# Substitutions in an antibody Fv against a DUF960 family protein

The target is a DUF960 family protein from Turicibacter sanguinis, possibly a single domain of it.

Target sequence: MKRYLTSGVNEKVPIQIQLFCWNEYDKCNQNQESDYLHIFRIEAIQEVVGYKLNIIHEQEQPLYSCSHQINWNSLIDVDKIYIIKQDDYEIMLLAEEY

Starting heavy and light variable domains: VH: EVQLQESGPSLVKPSQTLSLTCSVTGDSSSINYVSWIRKFPGNKLEYMGYINSSGRTYYHPSLKSRISITRDTSKNQYYLQLNSVTTEDTATYYCASDGLSVWGAGTTVTVSS VL: DIVLTQSPATLSVTPGDSVSLSCRASQSIFKILHWYQQKSHESPRLLIKYAKNLESGIPSRFSGSGSGTDFTLSINSVETEDFGMYFCQQSLLPLWTFGGGTKLEIK

Folding the sequences together gives this model.
């Protein structure tokens, strides 16, 4: 299965976040039923020092939602990423690109 | 604001290597990837490939055996190398940043004996 | 590879006319379609991002529409400065491709 990313992901999504989202997608695919559309919502959580990111992995069919927190120390200007599964490829894209 | 400018030879002989430089000025820390695009006589545009901030490259499949895109982050420069050129490589070469929103002025390269 | 087919290849018009340029993709690219203008001796200029989002500094007579496979660039009341080449470009799959272009020329 070929994996792609759009120009928007290449521009706005740090590699560490890309790899995290692919890893969570892979866990979901291997464990059972996986939707064609996976949503990753990214929320910045202000800490006393720095930030944490809350990344919420969602799909609709079957309904699934799981939250993860990671330490983060820079601004991020993306709040929603999709992974879409097609017949012969998988692609990561920004919600605004869909 | 970011500005890009291509530089290199305007004439290259067949079978030689074409080498171009894209120099970036302004806030280069905002650049996430740099692309090379060329325009053939007859107004056809071809996306050649990119290099992103992690150093990962992607190349047009028809060029993959002859193309190399590299960078020197300390100089804010990006390089295109195209080996074994033929007259079919005669084109105007552009570099562009992030979503092809900022383009260099272009440099015309003629491949001729 | 995603092929973008632009039509017509050439469009001859008089200033003041309104025109539409077509770009058709060989498979769905959602709205990940961008429009560029290139005048003689100039670099390409981004006009519209994501099918319909007009770039800053671009005159409001330009507009874009479409999604999936069928996209249109419209120019309301063409001005003399608008003549030149127009290209569509997709950035969904990593071999990001351009259409063949439409030449907008004075009649």

The site on the target includes an N-terminal stretch with Tyr4, Thr6, Ser7, Asn10 and Glu11, and a C-terminal stretch with Tyr89, Ile91, Glu96, Glu97 and Tyr98. It mixes acidic and small polar side chains with aromatic and aliphatic ones.

Binder residues are marked heavy or light, and numbering runs sequentially along each chain instead of following an antibody scheme. All structures and binding effects here are computed, not measured. Each mutant is compared with the baseline, the best design up to that point.

## Serine in place of heavy Asn32, tyrosine in place of light Pro94

This double mutant ranks worse than the starting design, which stays the baseline. Heavy Asn32, in CDR-H1, hydrogen-bonds to the backbone of target Glu11, and light Pro94, in CDR-L3, rests against target Tyr4. The mutant cannot be placed reliably on the target, and neither substitution can be singled out as the cause.

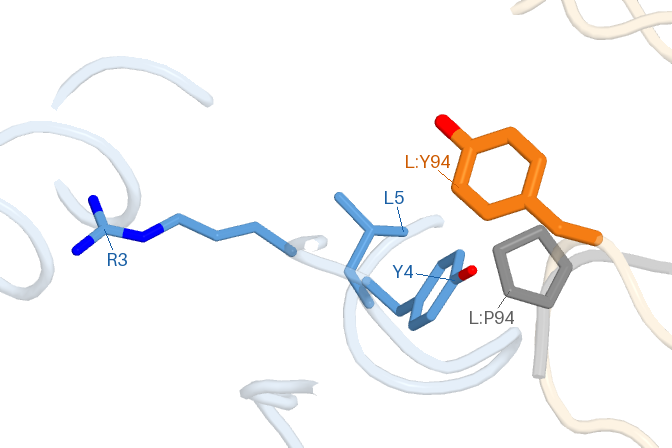
Tyrosine in place of light Pro94, overlaid on the baseline pose near target Arg3, Tyr4 and Leu5, with the old side chain gray, the new one orange and the target blue. The close-ups each come from a single predicted structure, whose polar contacts are dashed; the discussion ignores those that don't recur across predictions.

## Arginine in place of heavy Tyr33, glycine in place of light Phe30

Together these substitutions are predicted to weaken binding greatly, and both are dropped. Heavy Tyr33 lies against target Asn10 and Glu11, while light Phe30 covers target Ile84, Leu93 and Tyr98. The mutant's pose is uncertain, but removing two aromatic rings plausibly costs much of that packing.

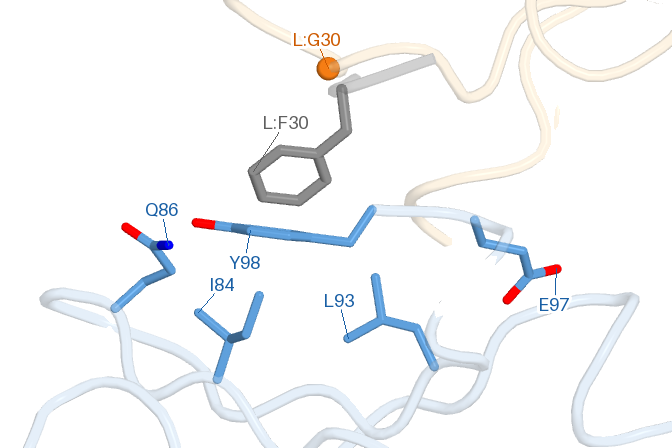
Glycine in place of light Phe30, overlaid on the baseline pose near target Ile84, Leu93 and Tyr98.

## Isoleucine in place of light Tyr50

The isoleucine mutant is expected to be a weaker binder, so tyrosine stays. In this baseline, light Tyr50 in CDR-L2 touches target Glu97 and hydrogen-bonds to it. An isoleucine side chain cannot make that bond, which may matter here, though there is no dependable pose to confirm it.

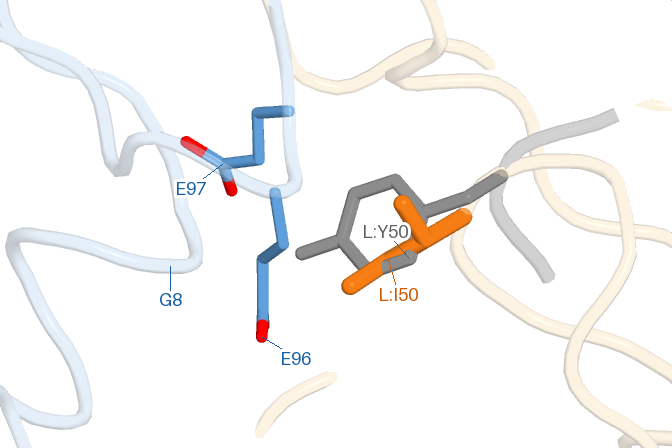
Isoleucine in place of light Tyr50, with target Gly8, Glu96 and Glu97.

## Threonine in place of light Ser91

Threonine ranks better and enters the baseline. Like serine, it holds target Ser7 from CDR-L3 through two hydrogen bonds, one of them between backbones, and it also packs against that residue. Its extra methyl group may improve the fit or steady the loop without sacrificing the hydroxyl.

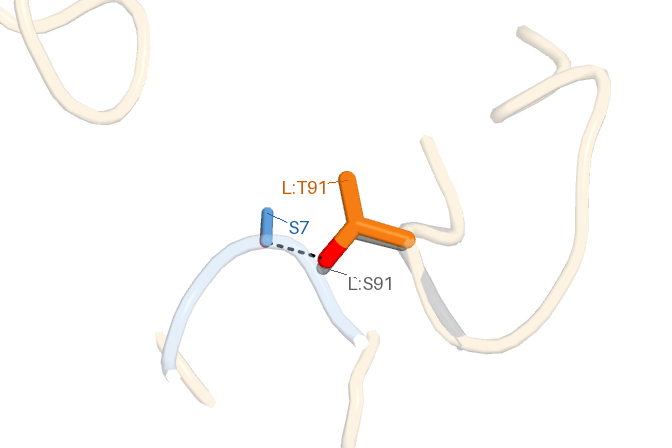
Threonine in place of light Ser91, beside target Ser7.

## Asparagine in place of heavy Asp98, threonine in place of light Ile32

This mutant is predicted to bind better, and both substitutions are carried forward. Heavy Asp98, in CDR-H3, puts a negative charge close to target Glu11. Asparagine keeps the contact and presumably relieves the repulsion. Light Thr32 touches target Glu97 as isoleucine does, but offers the acid a more polar neighbor. The two contributions cannot be separated here.

Nearby contacts shift too. Light Lys31 trades its hydrogen bond to the backbone of target Glu96 for a backbone-to-backbone bond with Glu97. Light Tyr50 loses its bond to target Glu97 and gains contact with Glu96. Light Trp96 reaches target Asn10, and heavy Arg56 leaves target Ile15.

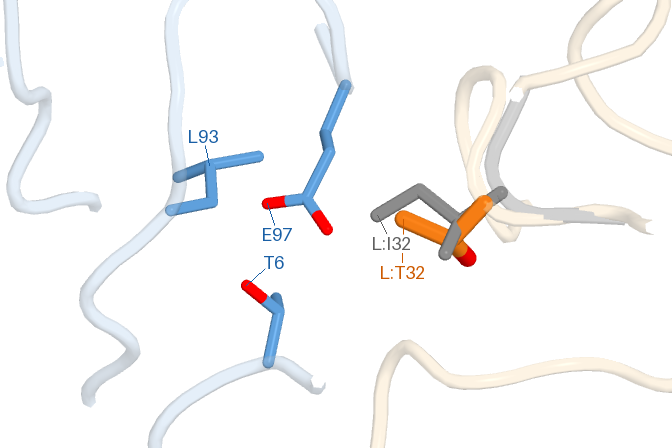
Threonine in place of light Ile32, with target Thr6, Leu93 and Glu97.

## Arginine in place of heavy Asn32

With arginine the design ranks about the same, and the baseline keeps asparagine. Arginine still lies against target Glu11 but lacks the hydrogen bond to its backbone. Attraction between opposite charges may offset that loss, although no salt bridge appears.

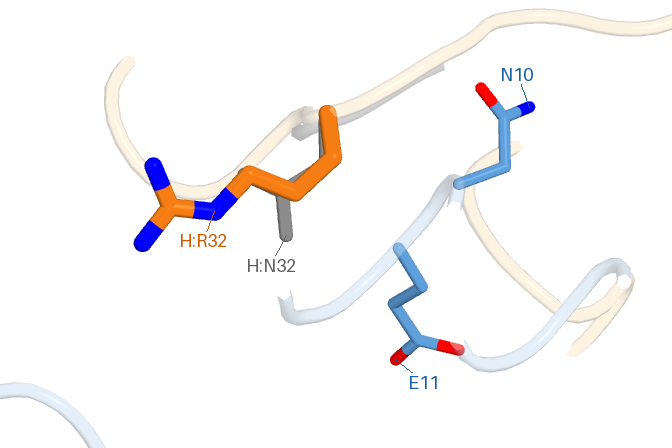
Arginine in place of heavy Asn32, near target Asn10 and Glu11.

## Asparagine in place of light Ile29

The mutant ranks far worse and is set aside. Light Ile29 only grazes target Glu97, and the mutant has no reliable pose, so contacts do not explain the drop. The hydrophobic side chain may support the shape of CDR-L1 from within.

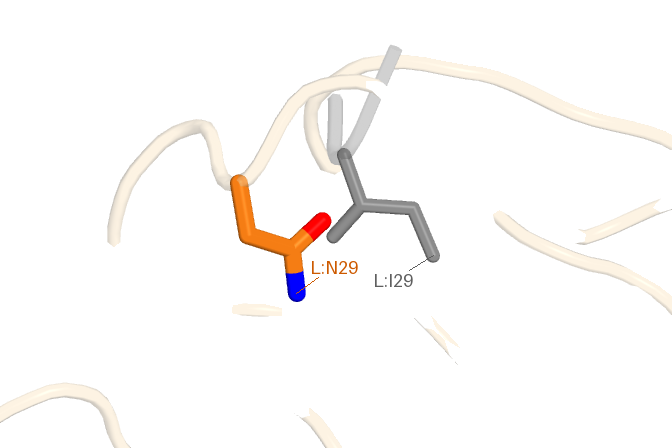
Asparagine in place of light Ile29, with no target residue near enough to show.

## Methionine in place of light Leu92

Methionine is predicted to weaken binding, and leucine is retained. Either side chain meets target Ile91, but in the mutant light Trp96 loses contact with target Thr6. Branched leucine may seat CDR-L3 better than the more flexible methionine.

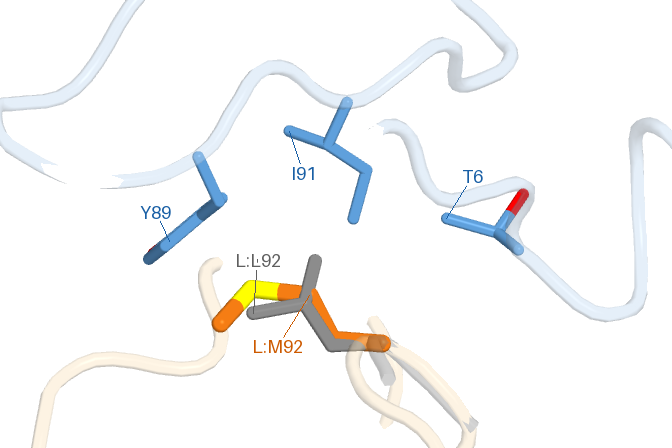
Methionine in place of light Leu92, with target Thr6, Tyr89 and Ile91.

## Serine in place of light Thr91

Returning to serine ranks worse, leaving threonine in the baseline. Both hydrogen bonds to target Ser7 survive, but the packing against it goes, and light Trp96 loses touch with target Thr6 and Asn10. This suggests that the methyl group helps position the surrounding loop.

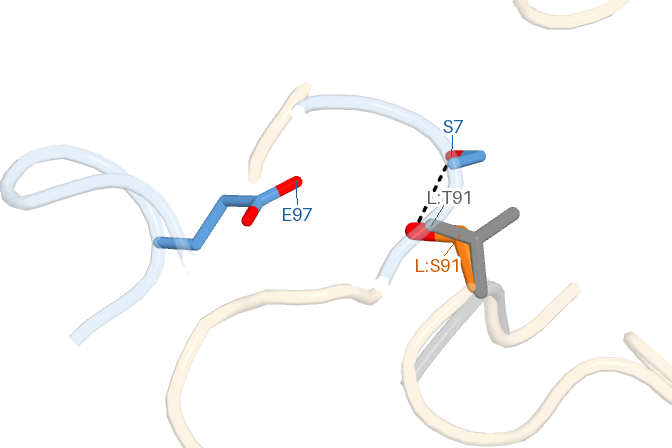
Serine in place of light Thr91, near target Ser7 and Glu97.

## Isoleucine in place of light Tyr50, on the current baseline

This time the isoleucine mutant is expected to be a stronger binder, and it becomes the baseline. Tyrosine here hydrogen-bonds to target Glu96 and lies against Glu96 and Glu97. Isoleucine keeps both packing contacts without the bond, and light Trp96 loses contact with target Asn10, so the contacts alone do not account for the gain.

The same substitution ranks worse in the starting design, which lacks light Thr91, light Thr32 and heavy Asn98. One possible reading is that tyrosine becomes replaceable once its bond to target Glu97 is gone.

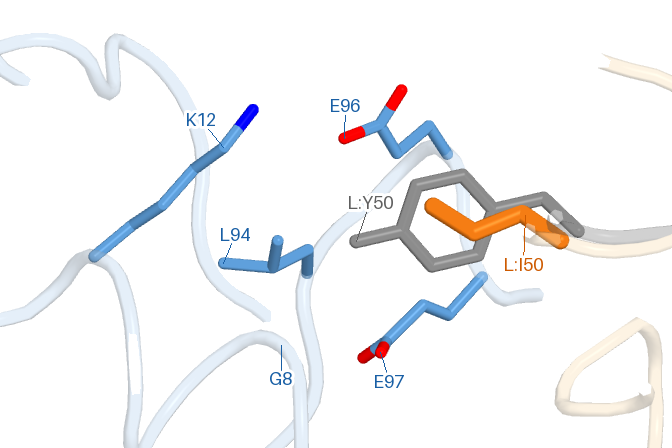
Isoleucine in place of light Tyr50, with target Lys12, Leu94, Glu96 and Glu97.

## Serine in place of heavy Tyr50

The serine mutant is predicted to bind worse and is not kept. Heavy Tyr50, in CDR-H2, rests on target Asn10 and hydrogen-bonds to it, whereas serine makes no lasting contact. Heavy Tyr33 also loses target Asn10, heavy Asn98 loses target Glu11, and heavy Asn32 loses its bond to that glutamate's backbone. The tyrosine appears to help seat the heavy chain as a whole.

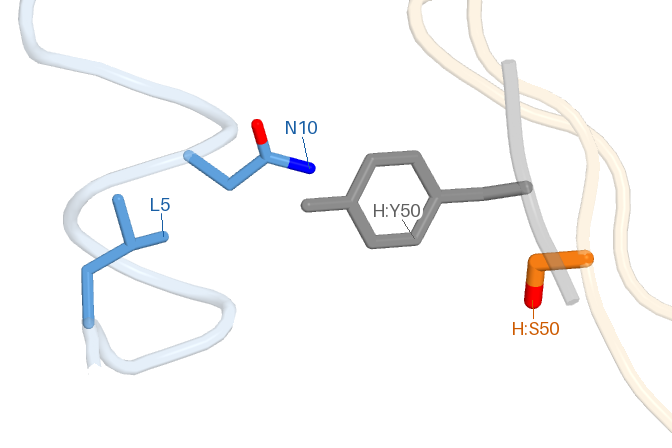
Serine in place of heavy Tyr50, near target Leu5 and Asn10.

## Serine in place of light Thr91, with light Ile50 present

Serine again ranks worse, and threonine stays. Here serine retains both hydrogen bonds and the packing with target Ser7, so the contacts do not distinguish the two. Threonine's advantage may lie in a subtler restraint of the loop by its branched side chain.

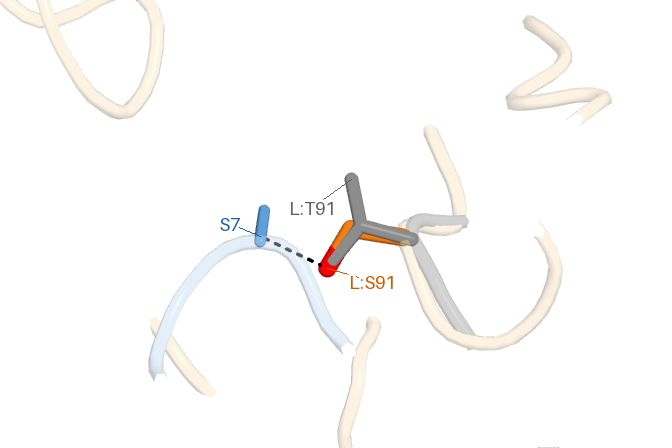
Serine in place of light Thr91, beside target Ser7.

## Isoleucine in place of light Thr32

Restoring isoleucine is predicted to weaken binding, so the baseline is unchanged. It keeps the contact with target Glu97 and adds one with Thr6. However, light Lys31 stops packing against target Glu97, and heavy Asn32 loses its bond to the backbone of target Glu11. This reversal shows that threonine contributes in its own right, perhaps because a smaller, polar side chain fits better beside the acid.

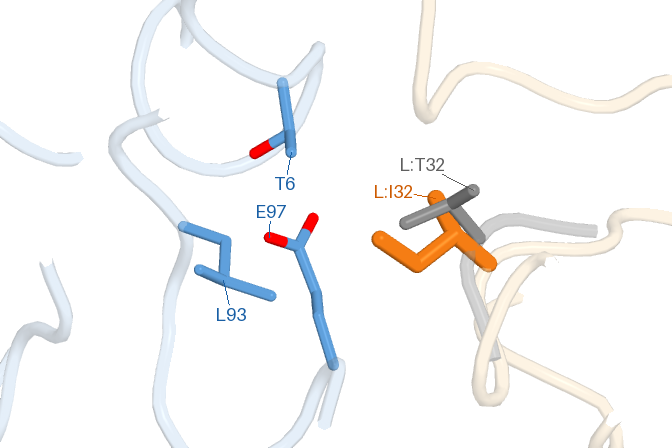
Isoleucine in place of light Thr32, with target Thr6, Leu93 and Glu97.

## Tryptophan in place of both heavy Val34 and light Pro94

The double mutant ranks better, and both tryptophans join the baseline. Light Trp94 meets target Tyr4, as proline does, and may offer it a broader aromatic surface. Heavy position 34 has no consistent target contact with either side chain, so any effect there is probably indirect. Neither substitution can take the credit alone.

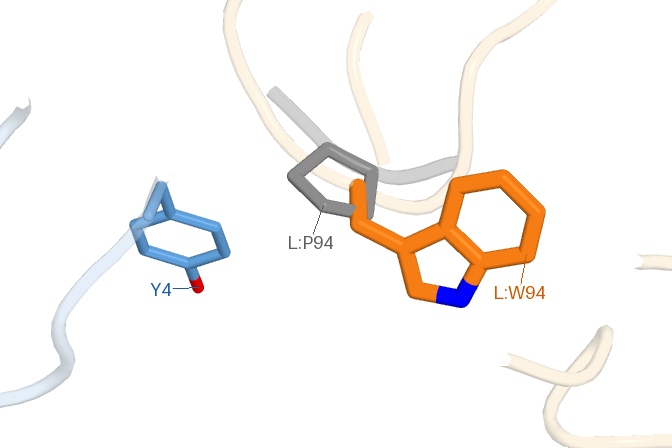
Tryptophan in place of light Pro94, beside target Tyr4.

## Tyrosine in place of light Phe30, phenylalanine in place of light Ile50

This mutant is expected to be a much weaker binder and is discarded. In the baseline, light Phe30 touches target Tyr98, and light Ile50 lies against target Glu96 and Glu97. The added hydroxyl or the new ring might fit poorly, but with two changes and no trustworthy pose the cause stays open.

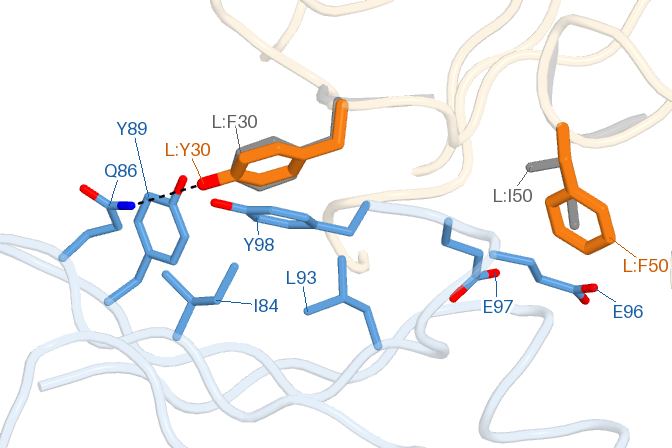
Tyrosine in place of light Phe30 and phenylalanine in place of light Ile50, near target Ile84, Leu93, Glu96, Glu97 and Tyr98.

## Phenylalanine in place of heavy Tyr50, tryptophan in place of heavy Tyr58

The pair ranks far worse, and both tyrosines remain. Heavy Phe50 still rests on target Asn10 but cannot form the side-chain hydrogen bond. Heavy Tyr58 only brushes target Leu5, and tryptophan finds no stable contact there. A new bond from the backbone of heavy Gly99 to target Glu11 and contact between light Trp96 and target Asn10 do not compensate. Losing the bond to Asn10 is a plausible cause, consistent with the serine mutant at heavy position 50, but the tryptophan may share the blame.

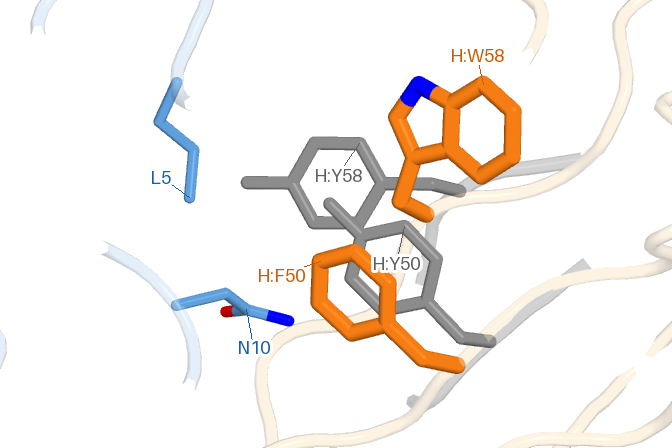
Phenylalanine in place of heavy Tyr50 and tryptophan in place of heavy Tyr58, near target Leu5 and Asn10.

## The final design

The best design overall carries heavy Trp34 and Asn98 with light Thr32, Ile50, Thr91 and Trp94. It ranks far better than the start, and its interface is predicted with confidence.

Final sequences: VH: EVQLQESGPSLVKPSQTLSLTCSVTGDSSSINYWSWIRKFPGNKLEYMGYINSSGRTYYHPSLKSRISITRDTSKNQYYLQLNSVTTEDTATYYCASNGLSVWGAGTTVTVSS VL: DIVLTQSPATLSVTPGDSVSLSCRASQSIFKTLHWYQQKSHESPRLLIKIAKNLESGIPSRFSGSGSGTDFTLSINSVETEDFGMYFCQQTLLWLWTFGGGTKLEIK

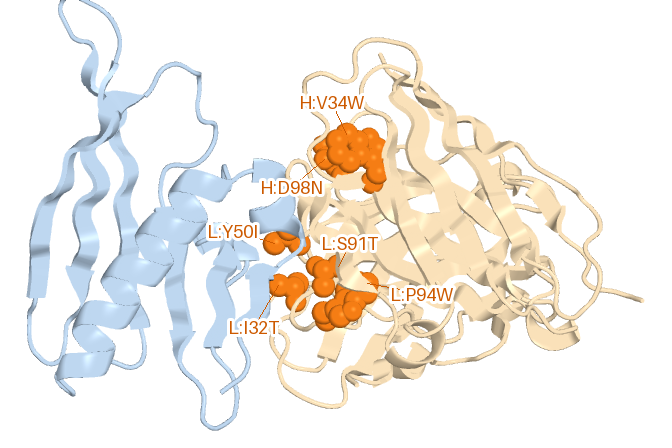
The final complex, with the target pale blue, the binder pale orange and side chains that differ from the start as orange spheres.

## What this target wants from a binder

Around target Asn10 and Glu11, the predictions favor aromatic packing and hydrogen bonds, supplied by heavy Tyr50, Tyr33 and Asn32, with arginine tolerated in place of the last. Neutral heavy Asn98 appears to suit the glutamate, though it is never tested alone. Light Lys49, in the framework, forms a salt bridge with the same acid in the final model.

In CDR-L3, they favor threonine at light 91 against target Ser7 and leucine at light 92 against target Ile91. Light Leu93 and Trp94 provide large hydrophobic surfaces for target Tyr4, although the evidence for Trp94 is shared with heavy Trp34. Light Trp96 covers target Thr6 and Ser7.

Along target Glu96 to Tyr98, the preferred set is an aromatic ring at light Phe30, a backbone bond from light Lys31, small polar light Thr32 and aliphatic light Ile50, which helps only after other substitutions are in place.

The predictions argue against shrinking heavy Tyr50 or making light Ile29 polar. Paired substitutions also suggest caution about removing the hydroxyl of heavy Tyr50, replacing heavy Tyr33 or light Phe30, or leaving an acid beside target Glu11.